Residue replacements in an antibody Fv directed at a biotin carboxyl carrier protein

The target is the biotin carboxyl carrier protein subunit of acetyl-CoA carboxylase from an unclassified Bradyrhizobium, possibly a single domain of it. The site consists mainly of strands, with adjoining loops, and mixes hydrophobic, polar and charged side chains.

Target sequence: MNKQLYARLDGLLYDVCVKAGQKVQTGEVLYVIEAAKSQLSVKAPYSGTISQVRRGAGETLSATDVVMELDAEDAAA

Starting antibody Fv: VH: DVQLQESGPSLVKPSQTLSLTCSVTGDTSKVKAVSWIRKFPGNRLEYMGYVTQTGKTFYNPSLKSRISITRDTSKNQYYLDLNSVTTEDTATYYCANRNMEYWGQGTLVTVSA VL: DIVLTQSPATLSVTPGNSVSLSCRASQSVDSFLHWYQQKSHESPRLLIKAASKLLSGIPSRFSGSGSGTDFTLSINSVETEDFGMYFCQQYSSTNYTFGGGTKLEIK

Binder residues are marked HC (heavy chain) or LC (light chain), and unmarked residues belong to the target. Numbering is sequential along each chain and follows no antibody scheme. All structures and binding effects described here are computed predictions, not experimental findings.

In the starting design, HC Tyr50, HC Thr52 and HC Arg98 lie against Leu12, while HC Arg98, HC Asn99, LC Tyr91 and LC Tyr96 surround Tyr14. Glu34 forms a salt bridge with HC Arg98 and hydrogen bonds with HC Tyr50, LC Thr94 and LC Tyr96. This design is the running best as the first round begins.

1. With HC p.Lys32Arg, HC p.Thr52Gln and LC p.Tyr91His, the binder's predicted hold on the target loosens. Beforehand, HC Lys32 in CDR-H1 rests along Ala57, Gly58 and Glu59, and HC Thr52 in CDR-H2 meets Leu12. LC Tyr91 in CDR-L3 contacts Tyr14 and Gln39, bonding to the latter through its own backbone. The variant cannot be placed reliably, so its contacts are unknown. Longer HC side chains or a smaller LC ring may spoil the fit, but no single replacement can be blamed, and none is kept.

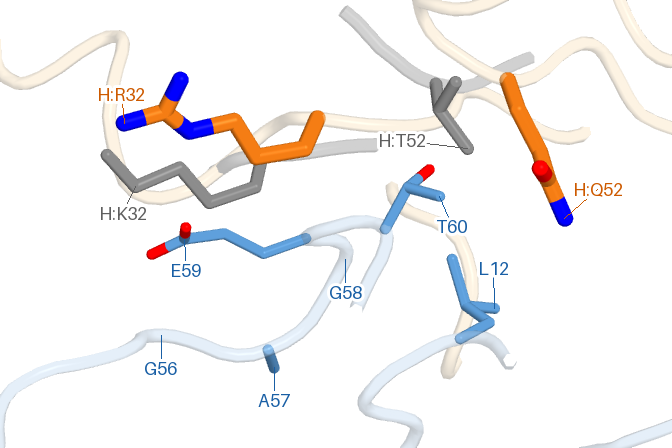
HC p.Lys32Arg and HC p.Thr52Gln near Leu12 and Gly56 to Thr60, with old side chains in gray, new ones in orange and target residues in blue. In every panel, a dashed line is a polar contact in that particular model; a bond that most other predictions lack is treated as absent in the text.

2. The LC p.Lys53Arg variant is predicted to bind about as tightly as the running best. Lysine at this CDR-L2 position only grazes Cys17, Glu28 and Val29, whereas arginine lies against Cys17 and hydrogen-bonds to its backbone. A peripheral bond may gain little over the bonds to water that it displaces. Lysine stays.

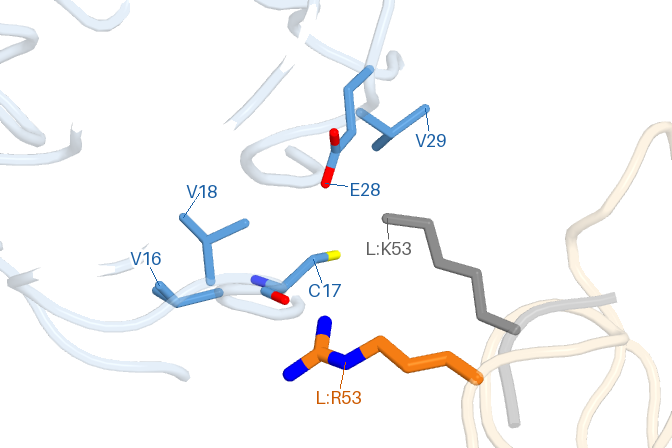
LC p.Lys53Arg beside Cys17, Glu28 and Val29.

3. Carrying HC p.Ala33Tyr, HC p.Tyr50Trp and LC p.Ser93Thr, the binder is impaired in modelled binding relative to the running best. HC Ala33 in CDR-H1 and LC Ser93 in CDR-L3 originally make marginal contact with Gly58 and Lys37, respectively. HC Tyr50 in CDR-H2 both covers Leu12 and bonds to Glu34. No dependable arrangement emerges for the variant. Crowding by larger rings or loss of the original tyrosine hydroxyl could be responsible, although this round separates neither effect. The set is discarded.

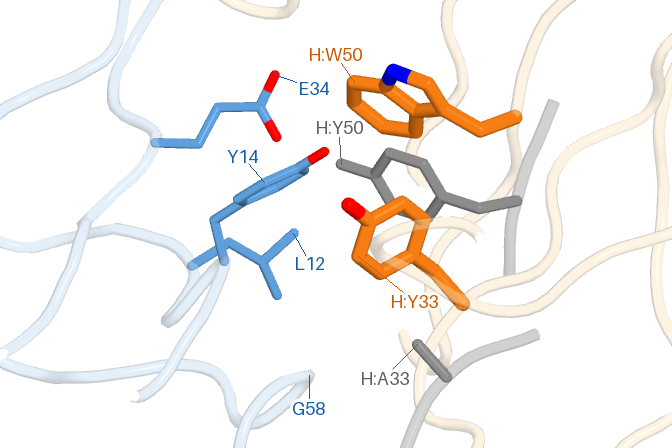
HC p.Tyr50Trp and HC p.Ala33Tyr with Leu12, Tyr14, Glu34 and Gly58.

4. According to the prediction, the LC p.Tyr96Lys variant binds much as the running best does. This CDR-L3 position keeps its contact with Tyr14 and exchanges a hydrogen bond to Glu34 for a salt bridge. However, hydrogen bonds disappear between HC Tyr50 and Glu34, between LC His34 and Tyr14, and between the backbones of LC Thr94 and Lys37. These losses plausibly cancel the benefit of pairing charges, and tyrosine is retained.

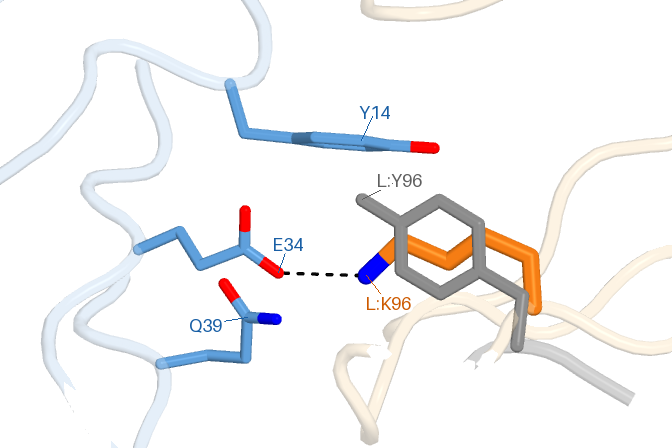
LC p.Tyr96Lys with Tyr14, Glu34 and Gln39.

5. Computed affinity after HC p.Thr54Ile, LC p.Ser93Gly and LC p.Tyr96Arg is reduced. In the running best, HC Thr54 in CDR-H2 brushes Thr60, LC Ser93 brushes Lys37, and LC Tyr96 engages Tyr14 and Glu34. The variant's placement is too uncertain to assign contacts. Because lysine is tolerated at LC position 96, positive charge alone seems an unlikely cause. Arginine's shape, glycine's flexibility and isoleucine's nonpolar bulk all remain candidates, and none is carried forward.

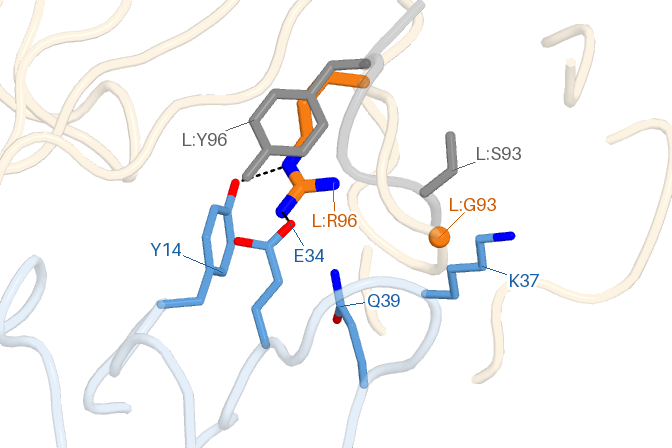
LC p.Tyr96Arg and LC p.Ser93Gly with Tyr14, Glu34, Lys37 and Gln39.

6. The LC p.Ser92Lys variant is expected to engage the target more strongly than the running best. Serine at this CDR-L3 position scarcely reaches Lys37, Ser38 and Gln39. With lysine, the binder backbone hydrogen-bonds to the backbone of Gln39, and elsewhere LC Lys53 gains a bond to the Cys17 backbone. No new salt bridge appears, which suggests that lysine helps by settling the loop against the target strand. This variant becomes the running best.

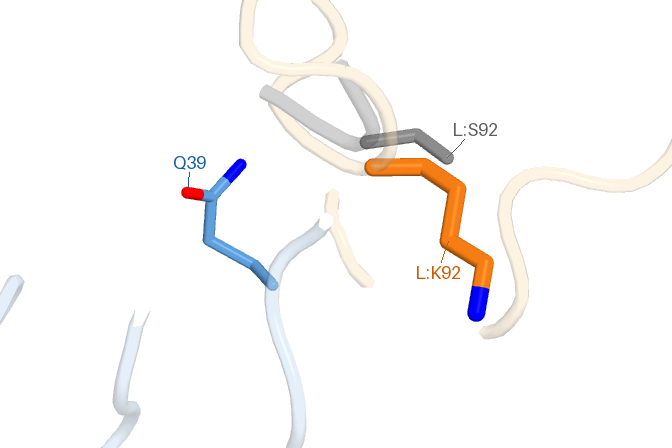
LC p.Ser92Lys beside Gln39.

7. With LC p.Lys92Gln, the modelled hold on the target loosens. The backbone bond to Gln39 gives way to the faint contacts seen with serine. HC Tyr50 also loses its packing against Glu34, HC Thr52 its packing against Leu12, and LC Thr94 a bond to the Lys37 backbone. A long polar side chain is apparently insufficient to seat the loop, so lysine is kept.

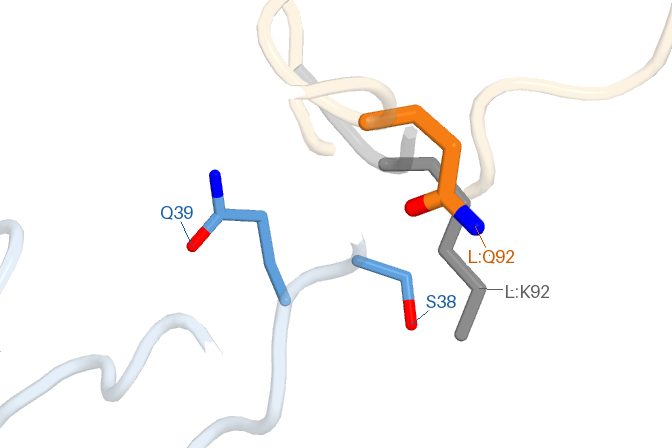
LC p.Lys92Gln beside Ser38 and Gln39.

8. The HC p.Asn99Gly variant is predicted to bind less tightly than the running best. Asparagine in CDR-H3 lies against Tyr14 and Asp15 and hydrogen-bonds to Asp15, while glycine hardly reaches Tyr14. Packing of HC Tyr50 with Glu34 and of HC Arg98 with Gly58 is lost, as is the bond from LC His34 to Tyr14. New bonds from LC Lys92 to the Gln39 backbone and from LC Tyr96 to Tyr14 appear not to compensate. Removing the side chain probably leaves a gap and a more mobile loop. Asparagine stays.

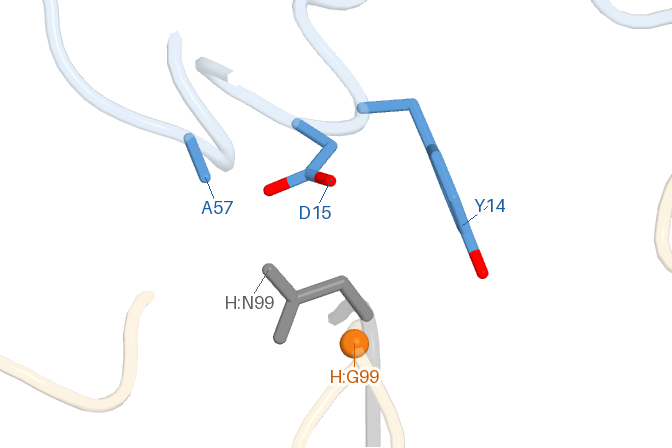
HC p.Asn99Gly with Tyr14, Asp15 and Ala57.

9. Carrying LC p.Ser93Asp, the binder is impaired in predicted binding relative to the running best. Both side chains merely skim Lys37 and Gln39, and aspartate forms no salt bridge with the nearby target lysine. The contacts do not explain the decline. Serine is retained.

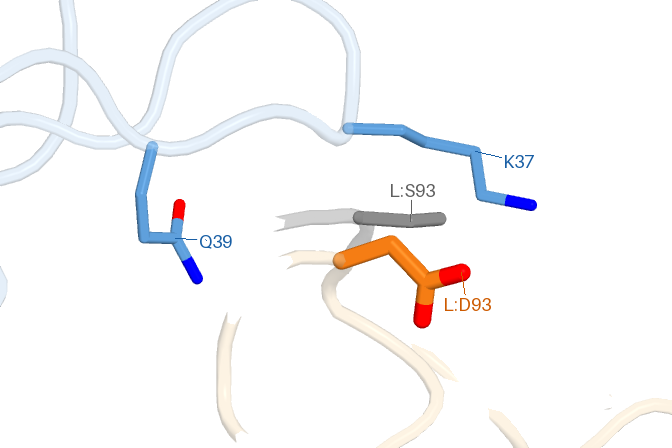
LC p.Ser93Asp beside Lys37 and Gln39.

10. According to the prediction, the HC p.Thr54Ser variant binds about as well as the running best. Either hydroxyl-bearing side chain makes only glancing contact with Thr60, so threonine's methyl group seems to matter little. Elsewhere, HC Lys56 gains contact with Leu12 and LC Lys53 loses its bond to Cys17. The running best is unchanged.

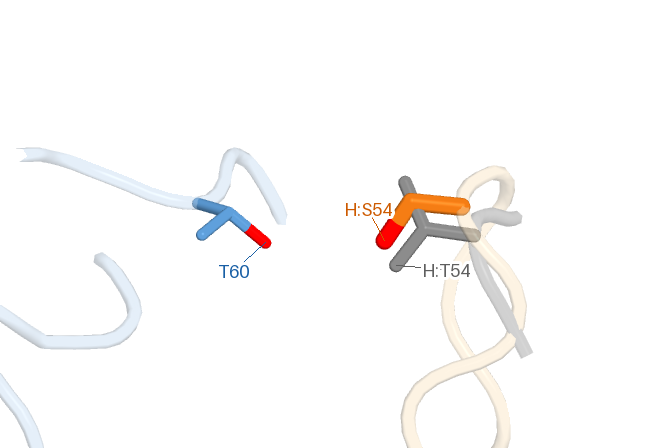
HC p.Thr54Ser beside Thr60.

11. Computed affinity after HC p.Thr54Asp is improved. The glancing contact with Thr60 becomes a hydrogen bond. A carboxylate is a good acceptor and extends farther than the hydroxyl of serine or threonine, which may let it close the distance. Aspartate joins LC Lys92 in the running best.

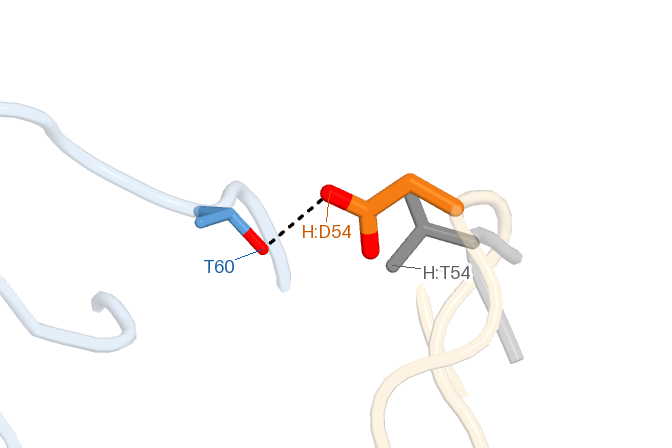
HC p.Thr54Asp beside Thr60.

12. The variant combining HC p.Asp54Pro, HC p.Arg98Tyr and LC p.Phe32Lys is expected to engage the target far more strongly than the running best. Proline gives up the bond to Thr60 and only brushes it. In CDR-H3, HC Tyr98 preserves arginine's contacts with Leu12, Tyr14 and Gly58, replacing the Glu34 salt bridge with a hydrogen bond. In CDR-L1, where phenylalanine lies against Val32, Gln39 and Leu40, LC Lys32 keeps the Gln39 contact and bonds to Ser41. HC Asn99 gains a bond to the Tyr14 backbone. Gln39 gains bonds with LC Tyr96 and the LC Thr94 backbone, while losing one with the LC Tyr91 backbone. An aromatic ring may suit the surface formed by Leu12 and Tyr14, but the gain cannot be assigned to one replacement. All three are carried forward.

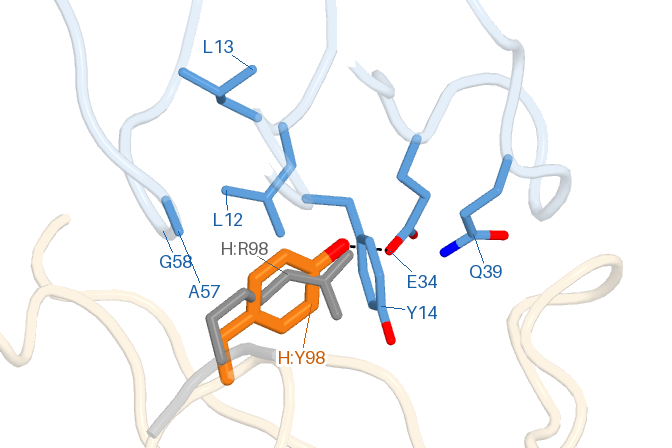
HC p.Arg98Tyr with Leu12, Tyr14, Glu34 and Gly58.

13. With HC p.Tyr98Asp, the predicted hold on the target loosens greatly. Tyrosine spans Leu12, Tyr14 and Gly58 and bonds to Glu34, whereas the variant yields no trustworthy complex. Aspartate removes the ring and would bring negative charge near Glu34, so lost packing and repulsion are both plausible causes. Tyrosine stays.

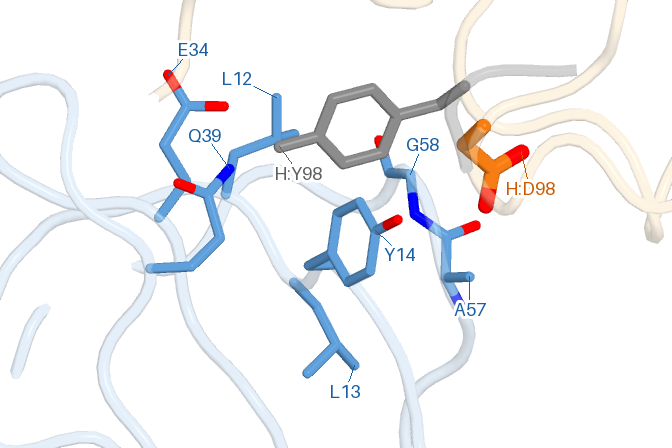
HC p.Tyr98Asp, laid onto the earlier design's pose, with Leu12, Tyr14, Glu34 and Gly58.

14. The HC p.Tyr98Pro variant is predicted to bind less tightly than the running best. Proline only grazes Leu12, Tyr14 and Gly58 and cannot donate a hydrogen bond to Glu34. HC Lys56 gains a salt bridge to Glu34, but HC Tyr50 and HC Thr52 lose their packing against Glu34 and Leu12, respectively, and the LC Thr94 backbone releases Gln39. Nonpolar character without reach seems inadequate here, and the replacement is dropped.

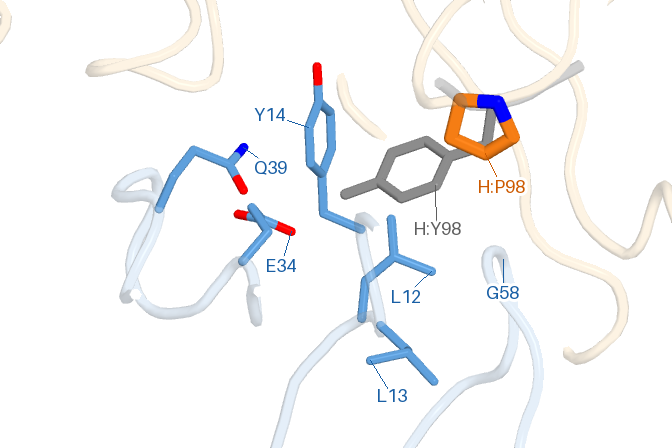
HC p.Tyr98Pro with Leu12, Tyr14, Glu34 and Gly58.

15. Carrying HC p.Tyr50Arg, the binder is severely impaired in modelled binding relative to the running best. Tyrosine rests against Leu12 and Glu34 and hydrogen-bonds to the latter, while arginine offers only a salt bridge to Glu34. LC Thr94 also loses its hydrogen bonds to Glu34 and Gln39. The charge pair probably cannot repay the lost packing and the disturbed polar network. Tyrosine is retained.

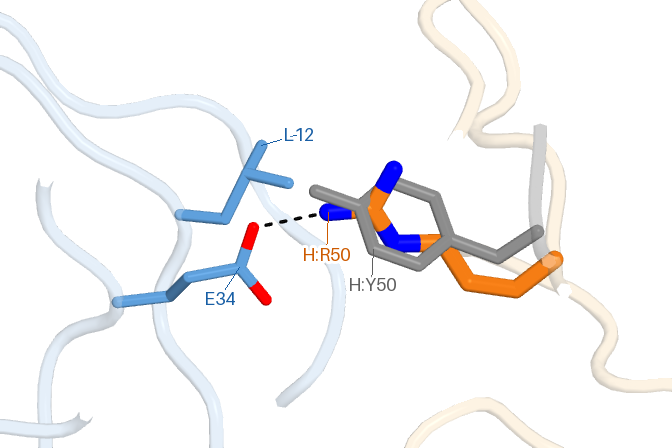
HC p.Tyr50Arg beside Leu12 and Glu34.

The best design overall comes from round 12 and is predicted to bind far better than the starting Fv. It differs from the start by HC p.Thr54Pro, HC p.Arg98Tyr, LC p.Phe32Lys and LC p.Ser92Lys.

Final sequence: VH: DVQLQESGPSLVKPSQTLSLTCSVTGDTSKVKAVSWIRKFPGNRLEYMGYVTQPGKTFYNPSLKSRISITRDTSKNQYYLDLNSVTTEDTATYYCANYNMEYWGQGTLVTVSA VL: DIVLTQSPATLSVTPGNSVSLSCRASQSVDSKLHWYQQKSHESPRLLIKAASKLLSGIPSRFSGSGSGTDFTLSINSVETEDFGMYFCQQYKSTNYTFGGGTKLEIK

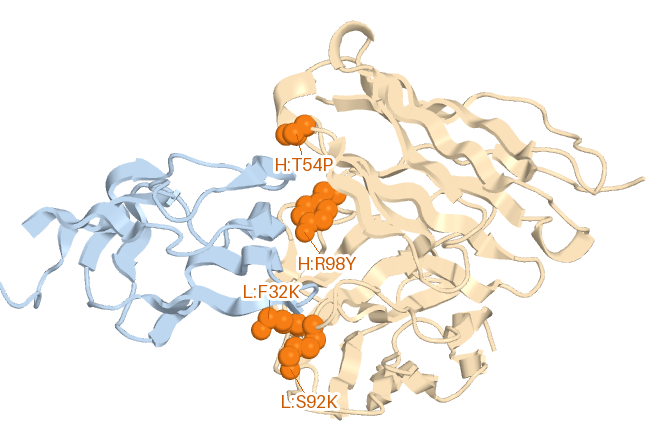
The whole final complex, with the target in pale blue, the binder in pale orange and side chains that differ from the start as orange spheres.

The predictions favor a binder that covers Leu12 and Tyr14 while offering hydrogen bonds to Glu34. Tyrosines at HC positions 50 and 98 combine these roles through ring and hydroxyl. Around them, HC Asn99, LC His34, LC Tyr91 and LC Tyr96 engage Tyr14, and LC Lys49 pairs with Asp15. Along Lys37 to Gln39, the favored arrangement uses LC Thr94 and a lysine at LC position 92, both of which bond backbone to backbone with the target. Aspartate at HC position 54 helps on its own, though its bond is absent from the best design, and HC Pro54 and LC Lys32 are supported only in combination with HC Tyr98.

The predictions disfavor short side chains such as aspartate or proline at HC position 98, glycine at HC position 99, arginine at HC position 50, glutamine at LC position 92 and aspartate at LC position 93. Above all, they favor preserving the packing and hydrogen bonds around Glu34 over trading them for a salt bridge.